Substitutions in an antibody Fv against a glycosyltransferase family 2 protein

The target is a glycosyltransferase family 2 protein from the Bacillus subtilis group: MVKITAAVPTYNSEHFISRCLDSLVQQTMPNNEYEIICVDDCSQDGTVSILKKYSEQYSNITVIEREKNSGGPGEPRNQAIRAANGEYIFLLIPMIM

The starting Fv, with heavy-chain (HC) and light-chain (LC) residues numbered sequentially along each chain, is: VH: EVQLVESGGGLIQPGGSLRLSCAASGLTLSDNRMHWVRQAPGKGLEWVSVLRARGSTYYADSVKGRFTISRNNSKNTLYLQMNSLRAEDTAIYYCARQDKRVLDSWGQGTLVTVSS VL: DIQMTQSPSSVSASVGDRVTITCRASQGISSLLAWYQQKPGKAPQLLIYAASKLQSGVPPRFSGSGSGTDFTLTITSLQPEDFASYYCQQTLYLSTPTFGGGTKVEIK

Backbone model:
Amino acid sequence: MVKITAAVPTYNSEHFISRCLDSLVQQTMPNNEYEIICVDDCSQDGTVSILKKYSEQYSNITVIEREKNSGGPGEPRNQAIRAANGEYIFLLIPMIM
Amino acid sequence: EVQLVESGGGLIQPGGSLRLSCAASGLTLSDNRMHWVRQAPGKGLEWVSVLRARGSTYYADSVKGRFTISRNNSKNTLYLQMNSLRAEDTAIYYCARQDKRVLDSWGQGTLVTVSS
Amino acid sequence: DIQMTQSPSSVSASVGDRVTITCRASQGISSLLAWYQQKPGKAPQLLIYAASKLQSGVPPRFSGSGSGTDFTLTITSLQPEDFASYYCQQTLYLSTPTFGGGTKVEIK
Repeated sequence: MVKITAAVPTYNSEHFISRCLDSLVQQTMPNNEYEIICVDDCSQDGTVSILKKYSEQYSNITVIEREKNSGGPGEPRNQAIRAANGEYIFLLIPMIM
Repeated sequence: EVQLVESGGGLIQPGGSLRLSCAASGLTLSDNRMHWVRQAPGKGLEWVSVLRARGSTYYADSVKGRFTISRNNSKNTLYLQMNSLRAEDTAIYYCARQDKRVLDSWGQGTLVTVSS
Repeated sequence: DIQMTQSPSSVSASVGDRVTITCRASQGISSLLAWYQQKPGKAPQLLIYAASKLQSGVPPRFSGSGSGTDFTLTITSLQPEDFASYYCQQTLYLSTPTFGGGTKVEIK
């Protein structure tokens, strides 16, 4: 029943990612109708630790840890699209929103 | 409670066609991602096909072009149309419901035997 | 497509034994792996998702571990009802969610 995938590429985003994820999990859409796919591009800061904490708390959050940094958001985004279960994909940039 | 009941298996000659059915209750097929998975006698599981809620379909390379997954929403029934059947298609065919990223509900399967 | 390789193909064990089954992916799948149990004559049942998370109702003697390409299912004290076949499945790309070849756990 996942209608929408929110695709969230991350890299060294420890200062921003909690705010981004909080806004996504506080949506009025039922949690079984959307998913959040975070693709981490081999962060070196606390980003992955934060992502894992969210995925333990929210069953509709999936974390994909890339083995190598790709040098930009394009490859993490493309992987999230391929992994998406949603019929519609909503692409996010993990920046100050 | 989700229940999935496969039917339509049987004995068929190579080159023949067969349509499998999977009657669903406790879920609405048009809201769910549904899979066919097969298992040759004494062998492992082989993923065959998926039908997504909005109708997109994907197939394993071994069946692409010969098998078609579809549904009838008013009957809440999933189908697998199998054409140009081969001996290696002999298997128990399961339908399964995807929940999140896993196949959480399975039918008991229907046996297809392709033999001369 | 991502190929999944399981080993061993079979294992003979006694009640109370520790059993370890491995699964290797042909490319990185992060922690996106499921384990299924299939008892003789029955349909498969979900056991573990996300590599290490137990499905509701699964006994705690089952555990899963690993990420990337190498994954392990462990049964810490084999019970009579655990004699079954076990399959891994990559769940990263669900338009081609391939299975491992399976491991049959048999009574010694």

All structures and binding outcomes here are computed predictions, not measurements.

Round 1 tests LC Y93N, replacing a tyrosine that hydrogen-bonds to target Gln79 and lies against Gln79, Arg82 and Ala83. The variant is predicted to bind far more weakly than the starting design, which remains the reference. No reliable complex emerges, plausibly because asparagine cannot cover this helix as the ring does.

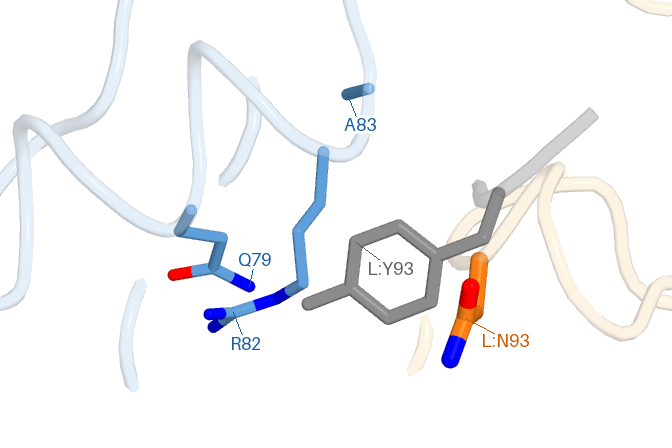
LC Y93N beside target Gln79, Arg82 and Ala83, with the old side chain gray, the new one orange and target residues blue. These views use one predicted model apiece and draw its polar contacts as dashes; some don't hold up in repeat predictions, and the text doesn't count them.

Round 2 makes LC L92I, at a leucine resting on target Ile64. The substitution is expected to enhance affinity and enters the reference. Isoleucine keeps that contact, while the backbone hydrogen bond between HC Lys100 and target Asn85 is lost. Different branching may fit Ile64 better, but the contacts do not explain the gain.

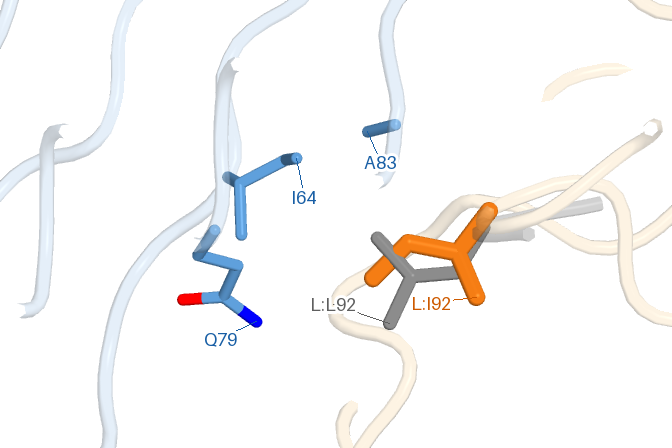
LC L92I with target Ile64, Gln79 and Ala83.

Round 3 combines HC Q98R + HC V102I + LC L94V. HC Gln98 hydrogen-bonds to target Asn85, LC Leu94 grazes it, and HC Val102 has no lasting contact. The calculation favors the set, and all three are carried forward. HC Arg98 keeps the bond, LC Val94 settles against Asn85, and HC Ile102 stays off the target. HC Arg33 trades its bond to the Asn85 side chain for bonds to the target backbone at Val2 and Asn85 and a salt bridge with Glu87, while LC Ser30 leaves target Ile64. A closer fit around Asn85 may be responsible, though no substitution is isolated.

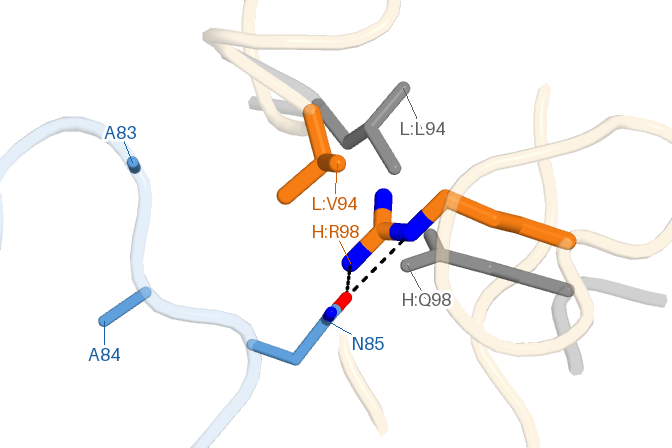
HC Q98R + LC L94V with target Ala83, Ala84 and Asn85.

Round 4 tests HC N32Y + HC R52A + LC Y93W. HC Asn32 brushes target Met1, HC Arg52 bonds to the backbone of target Asn85 and Gly86 and pairs with Glu87, and LC Tyr93 covers the helix. Predicted affinity falls sharply. HC Tyr32 lies against Met1, but HC Ala52 makes no stable contact, and LC Trp93 covers the helix without bonding to Gln79. HC Arg33 also loses its new contacts. The added packing probably cannot replace these polar interactions.

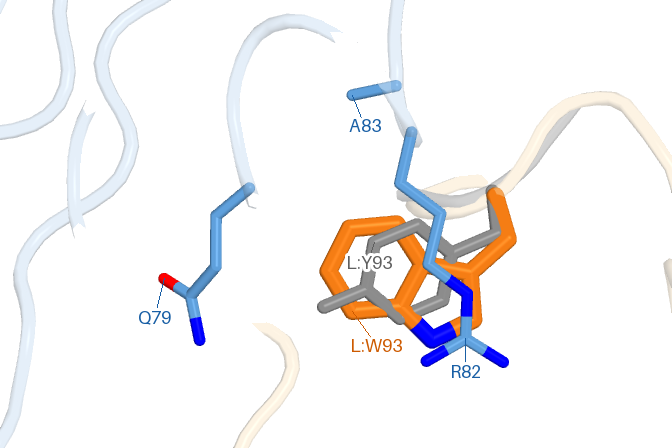
LC Y93W against target Gln79, Arg82 and Ala83.

In round 5, HC R98Q + LC V94S + LC T96P alters the arginine and valine at target Asn85 and a threonine that skims target Arg82. The combination is strongly disfavored by the calculation. HC Gln98 only grazes Asn85, LC Ser94 only grazes target Gln79, and LC Pro96 is disengaged. HC Arg33 and HC Arg52 also lose bonds, suggesting a looser hold on the Asn85 loop.

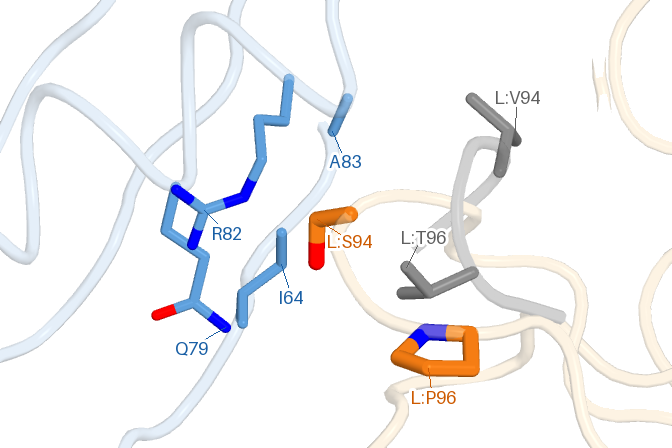
LC V94S + LC T96P near target Ile64, Gln79, Arg82 and Ala83, with the old binder laid onto the new pose.

Round 6 introduces HC R52K + HC S56Y + LC G28D. HC Arg52 holds the Asn85 loop, HC Ser56 has no persistent partner, and LC Gly28 makes a backbone hydrogen bond with target Glu67. Much weaker binding is predicted. HC Lys52 scarcely reaches the loop, HC Tyr56 adds no contact, and LC Asp28 sits against Glu67. Lost arginine bonds and repulsion between the carboxylates may both contribute.

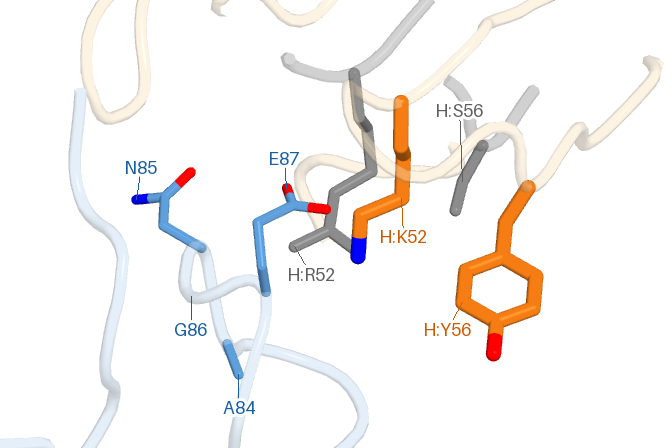
HC R52K + HC S56Y with target Ala84 through Glu87.

Round 7 makes HC R54K, where arginine lies along target Glu87 and Tyr88 and hydrogen-bonds to the latter. Predicted affinity is essentially unchanged, and the reference stands. Lysine retains only the packing against Glu87, so the Tyr88 contacts appear dispensable.

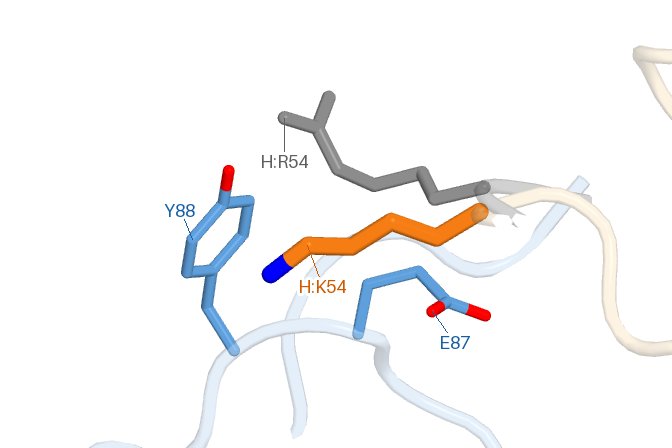
HC R54K beside target Glu87 and Tyr88.

Round 8 tests HC D31N, at an aspartate in marginal contact with target Met1. The calculation shows no clear preference, so aspartate stays. Asparagine is equally peripheral. HC Arg33 loses its salt bridge to target Glu87, which suggests that this pairing contributes little.

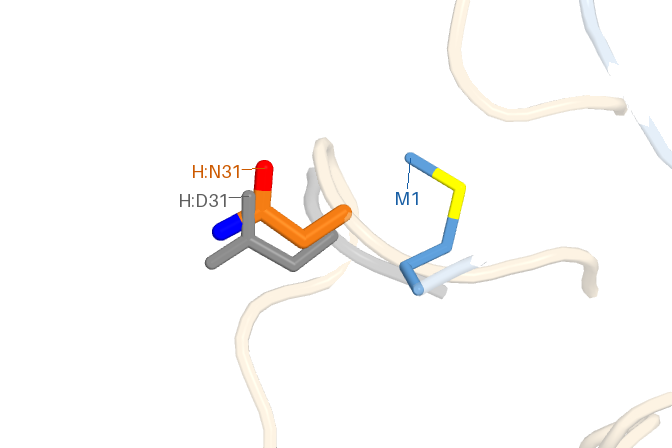
HC D31N beside target Met1.

Round 9 applies HC N32D + HC R98E + LC Y93Q to residues that respectively brush target Met1, bond to Asn85 and cover the helix. The set is expected to reduce affinity greatly. The Fv cannot be placed with confidence. Removing the ring, as in round 1, could suffice, although the added negative charges may also matter.

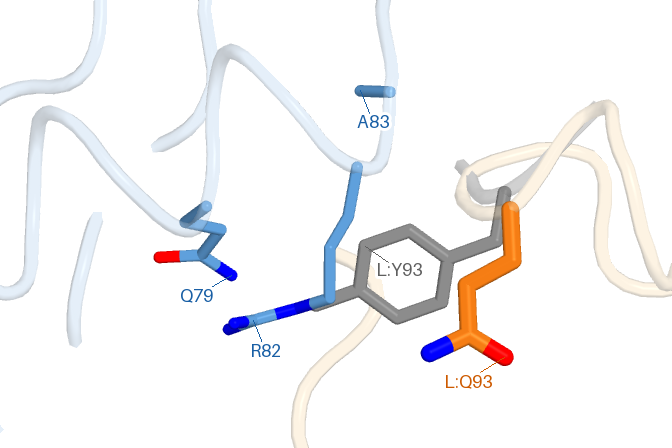
LC Y93Q with target Gln79, Arg82 and Ala83.

Round 10 combines HC R52K + HC R54Y + LC V94Q, changing the arginines along target Asn85 through Tyr88 and the valine against Asn85. The variant is predicted to bind much more weakly. HC Tyr54 meets target Met1 and Glu87 and LC Gln94 still meets Asn85, but HC Lys52 disengages. Lysine probably cannot reproduce the spread of hydrogen bonds from a guanidinium group, though its effect is not isolated.

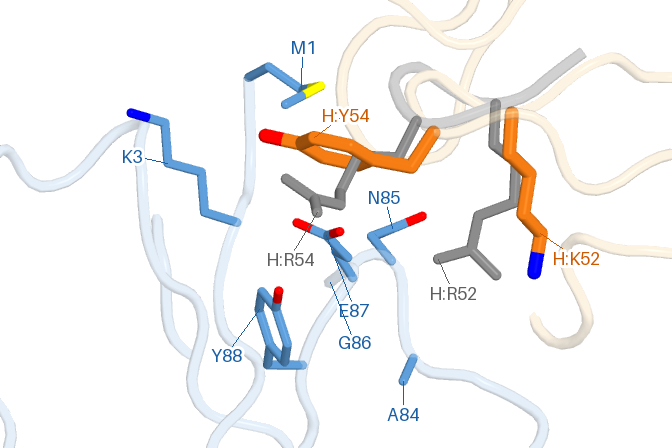
HC R52K + HC R54Y near target Met1, Lys3 and Ala84 through Tyr88.

Round 11 makes LC V94W, again at the valine against target Asn85. A large loss of affinity is expected. No dependable pose is found, and the likeliest reason is that an indole is too bulky for this site.

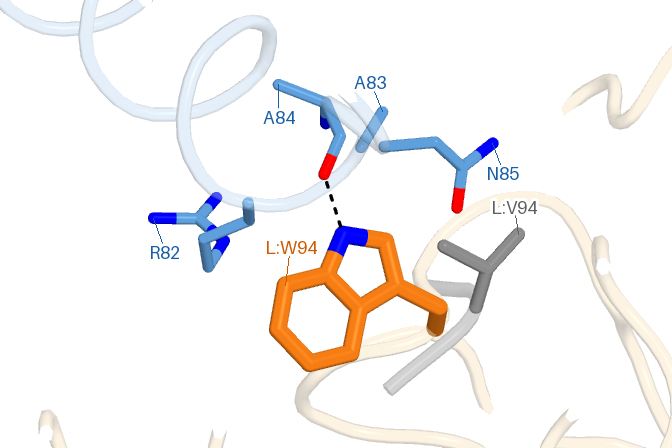
LC V94W with target Arg82 through Asn85.

Round 12 tests HC D99W + HC K100E + HC R101Y. HC Asp99 has no stable contact, HC Lys100 again makes a backbone hydrogen bond with target Asn85, and HC Arg101 pairs with target Glu35 and bonds to the Ala83 backbone. The calculation heavily disfavors the variant. It yields no trustworthy complex. Tyrosine cannot form the Glu35 salt bridge, and three adjacent substitutions may also reshape the antibody loop.

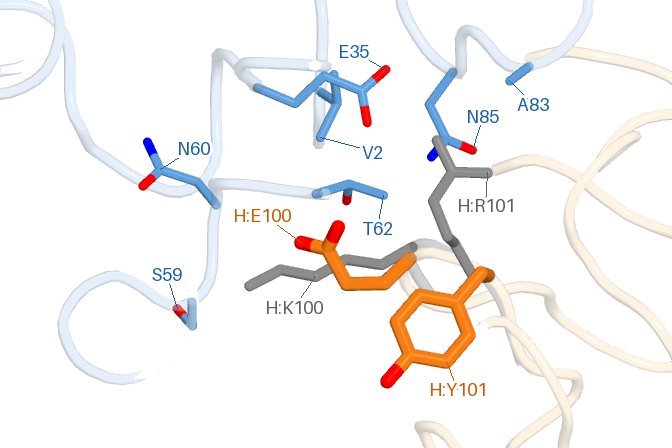
HC K100E + HC R101Y near target Glu35, Ala83 and Asn85, with the variant laid onto the earlier pose.

Round 13 introduces LC S95D, at a serine with no lasting target contact. The variant is predicted to bind more tightly and becomes the reference. Aspartate has no stable partner on the target either, so direct contacts do not explain the gain.

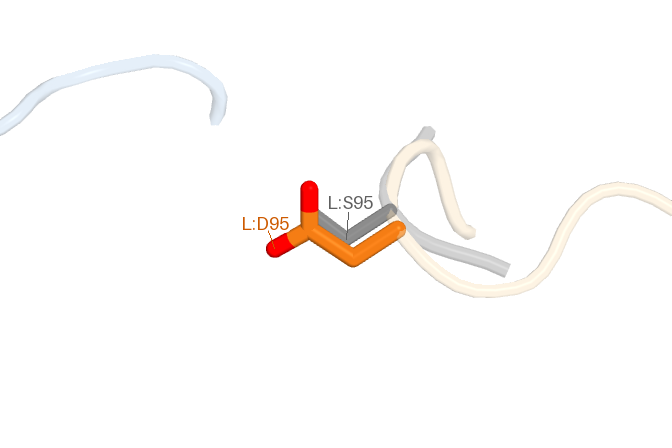
LC S95D, with no target residue close enough to draw.

Round 14 combines HC R52H + HC A53R + HC K100T. HC Arg52 now bonds to the backbone of target Ala84, Asn85 and Gly86 and pairs with Glu87, HC Ala53 touches target Met1, and HC Lys100 bonds to Asn85. Predicted affinity drops steeply. HC Arg53 forms a salt bridge with Glu87, but HC His52 disengages, and HC Thr100 and HC Arg98 no longer bond to Asn85. A neighboring salt bridge apparently cannot compensate.

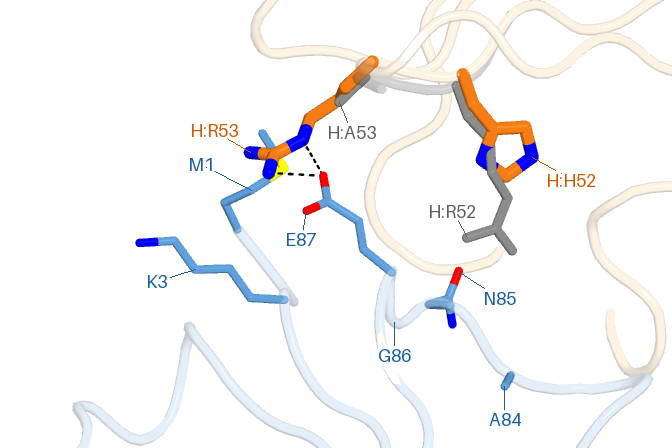
HC R52H + HC A53R near target Met1, Lys3 and Ala84 through Glu87.

In round 15, HC A53G + HC R54S + LC L32Y replaces the alanine at target Met1, the arginine along Glu87 and Tyr88, and a leucine covering Thr62 and Ile64. Far weaker binding is expected. HC Gly53 grazes Glu87, HC Ser54 hydrogen-bonds to it, and LC Tyr32 keeps Thr62 and bonds to the target Val63 backbone but leaves Ile64. Lost nonpolar packing is a plausible cause.

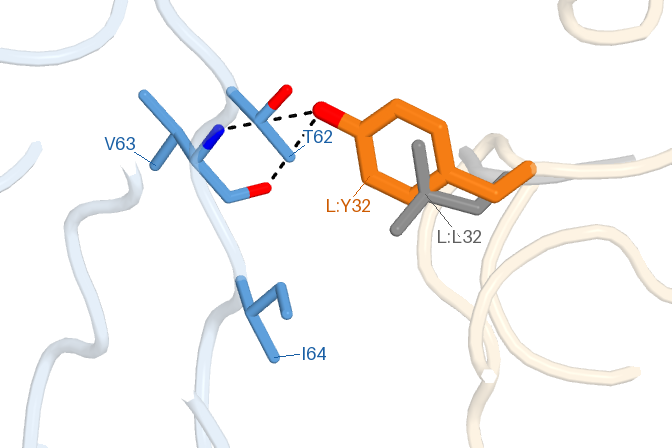
LC L32Y against target Thr62, Val63 and Ile64.

Round 16 tests HC R52Y alone, at the arginine bonded to target Ala84 through Glu87. It is strongly disfavored by the calculation. Tyrosine merely rests against Glu87, while HC Arg54 gains a salt bridge there and loses its bond to target Tyr88. This single substitution supports the inference that the hydrogen bonds from HC Arg52 are central.

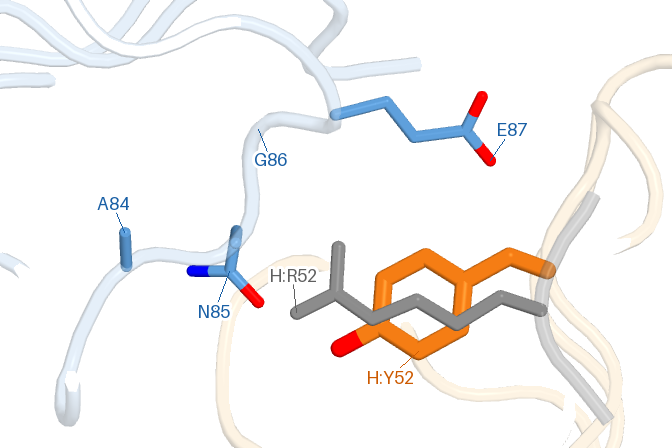
HC R52Y with target Ala84 through Glu87.

Round 17 makes HC R54F + LC Q27H + LC V94L. The arginine lies along target Glu87 and Tyr88, the glutamine has no stable contact, and the valine meets Asn85. Predicted binding is about the same, and the reference is retained. HC Phe54 covers target Met1, Glu87 and Tyr88, LC His27 stays clear, and LC Leu94 meets Asn85. Preserved packing seems sufficient at both contact sites.

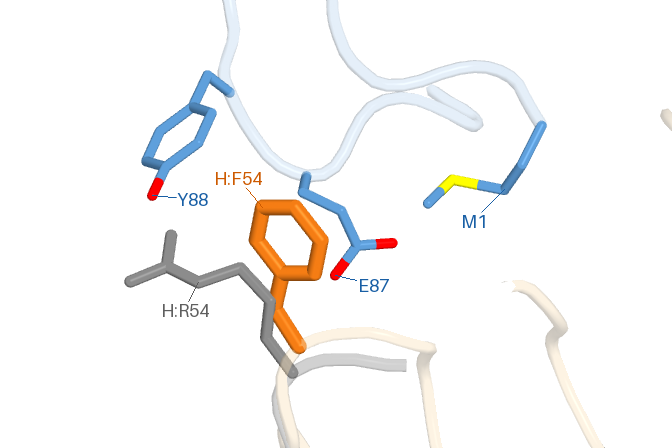
HC R54F with target Met1, Glu87 and Tyr88.

Round 18 tests LC G28H + LC I92A + LC T96V. The glycine and threonine lightly touch target Glu67 and Arg82, respectively, and the isoleucine rests on Ile64. The set is expected to reduce affinity substantially. LC His28 meets Glu67 and bonds to the target Glu65 backbone, LC Ala92 exchanges Ile64 for a backbone bond with target Ala83, and LC Val96 is disengaged. LC Tyr93 loses target Gln79 and Ala83, suggesting that its loop shifts unfavorably along the helix.

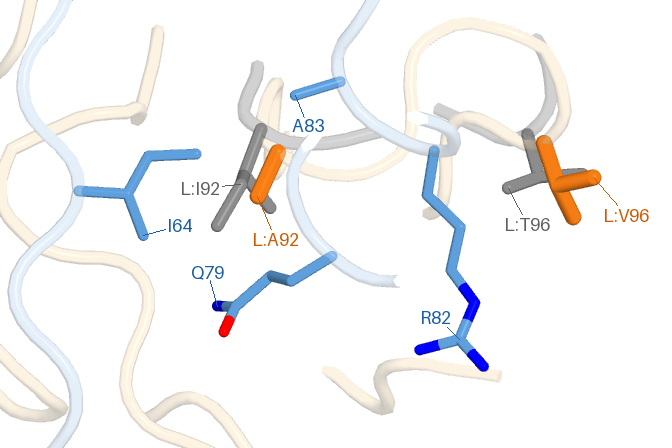
LC I92A + LC T96V near target Ile64, Gln79, Arg82 and Ala83.

The best design carries HC Q98R + HC V102I + LC L92I + LC L94V + LC S95D. Its interface is modelled with confidence, and it is predicted to bind far more tightly than the starting Fv: VH: EVQLVESGGGLIQPGGSLRLSCAASGLTLSDNRMHWVRQAPGKGLEWVSVLRARGSTYYADSVKGRFTISRNNSKNTLYLQMNSLRAEDTAIYYCARRDKRILDSWGQGTLVTVSS VL: DIQMTQSPSSVSASVGDRVTITCRASQGISSLLAWYQQKPGKAPQLLIYAASKLQSGVPPRFSGSGSGTDFTLTITSLQPEDFASYYCQQTIYVDTPTFGGGTKVEIK

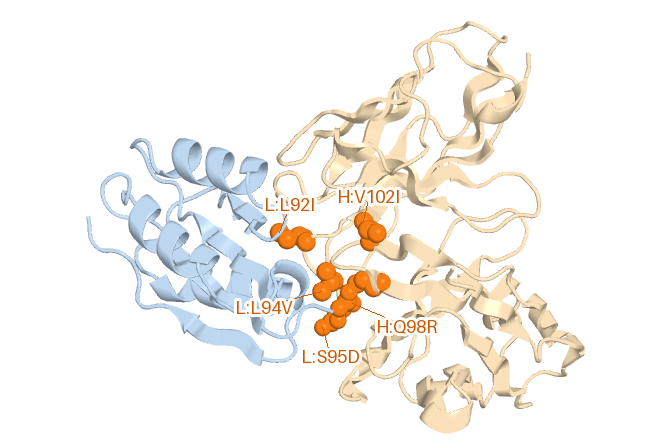
The whole complex, with the target pale blue, the Fv pale orange and substituted side chains as orange spheres.

The predictions favor a binder that holds both the target's Ala84 to Glu87 loop and the preceding helix. The best-supported anchors are HC Arg52, which bonds to the loop backbone while pairing with Glu87, and LC Tyr93, which covers the helix and bonds to Gln79. Isoleucine is favored at LC 92 against target Ile64, valine or leucine at LC 94 against Asn85, and aspartate at LC 95 for reasons the contacts leave open. Keeping HC Arg98, HC Arg101 and LC Leu32 is supported only by combined substitutions. HC 54 tolerates lysine or phenylalanine, and HC 31 tolerates asparagine. The calculation disfavors replacing HC Arg52, placing an amide side chain at LC 93 or tryptophan at LC 94, and, less certainly, setting an acidic residue beside target Glu67.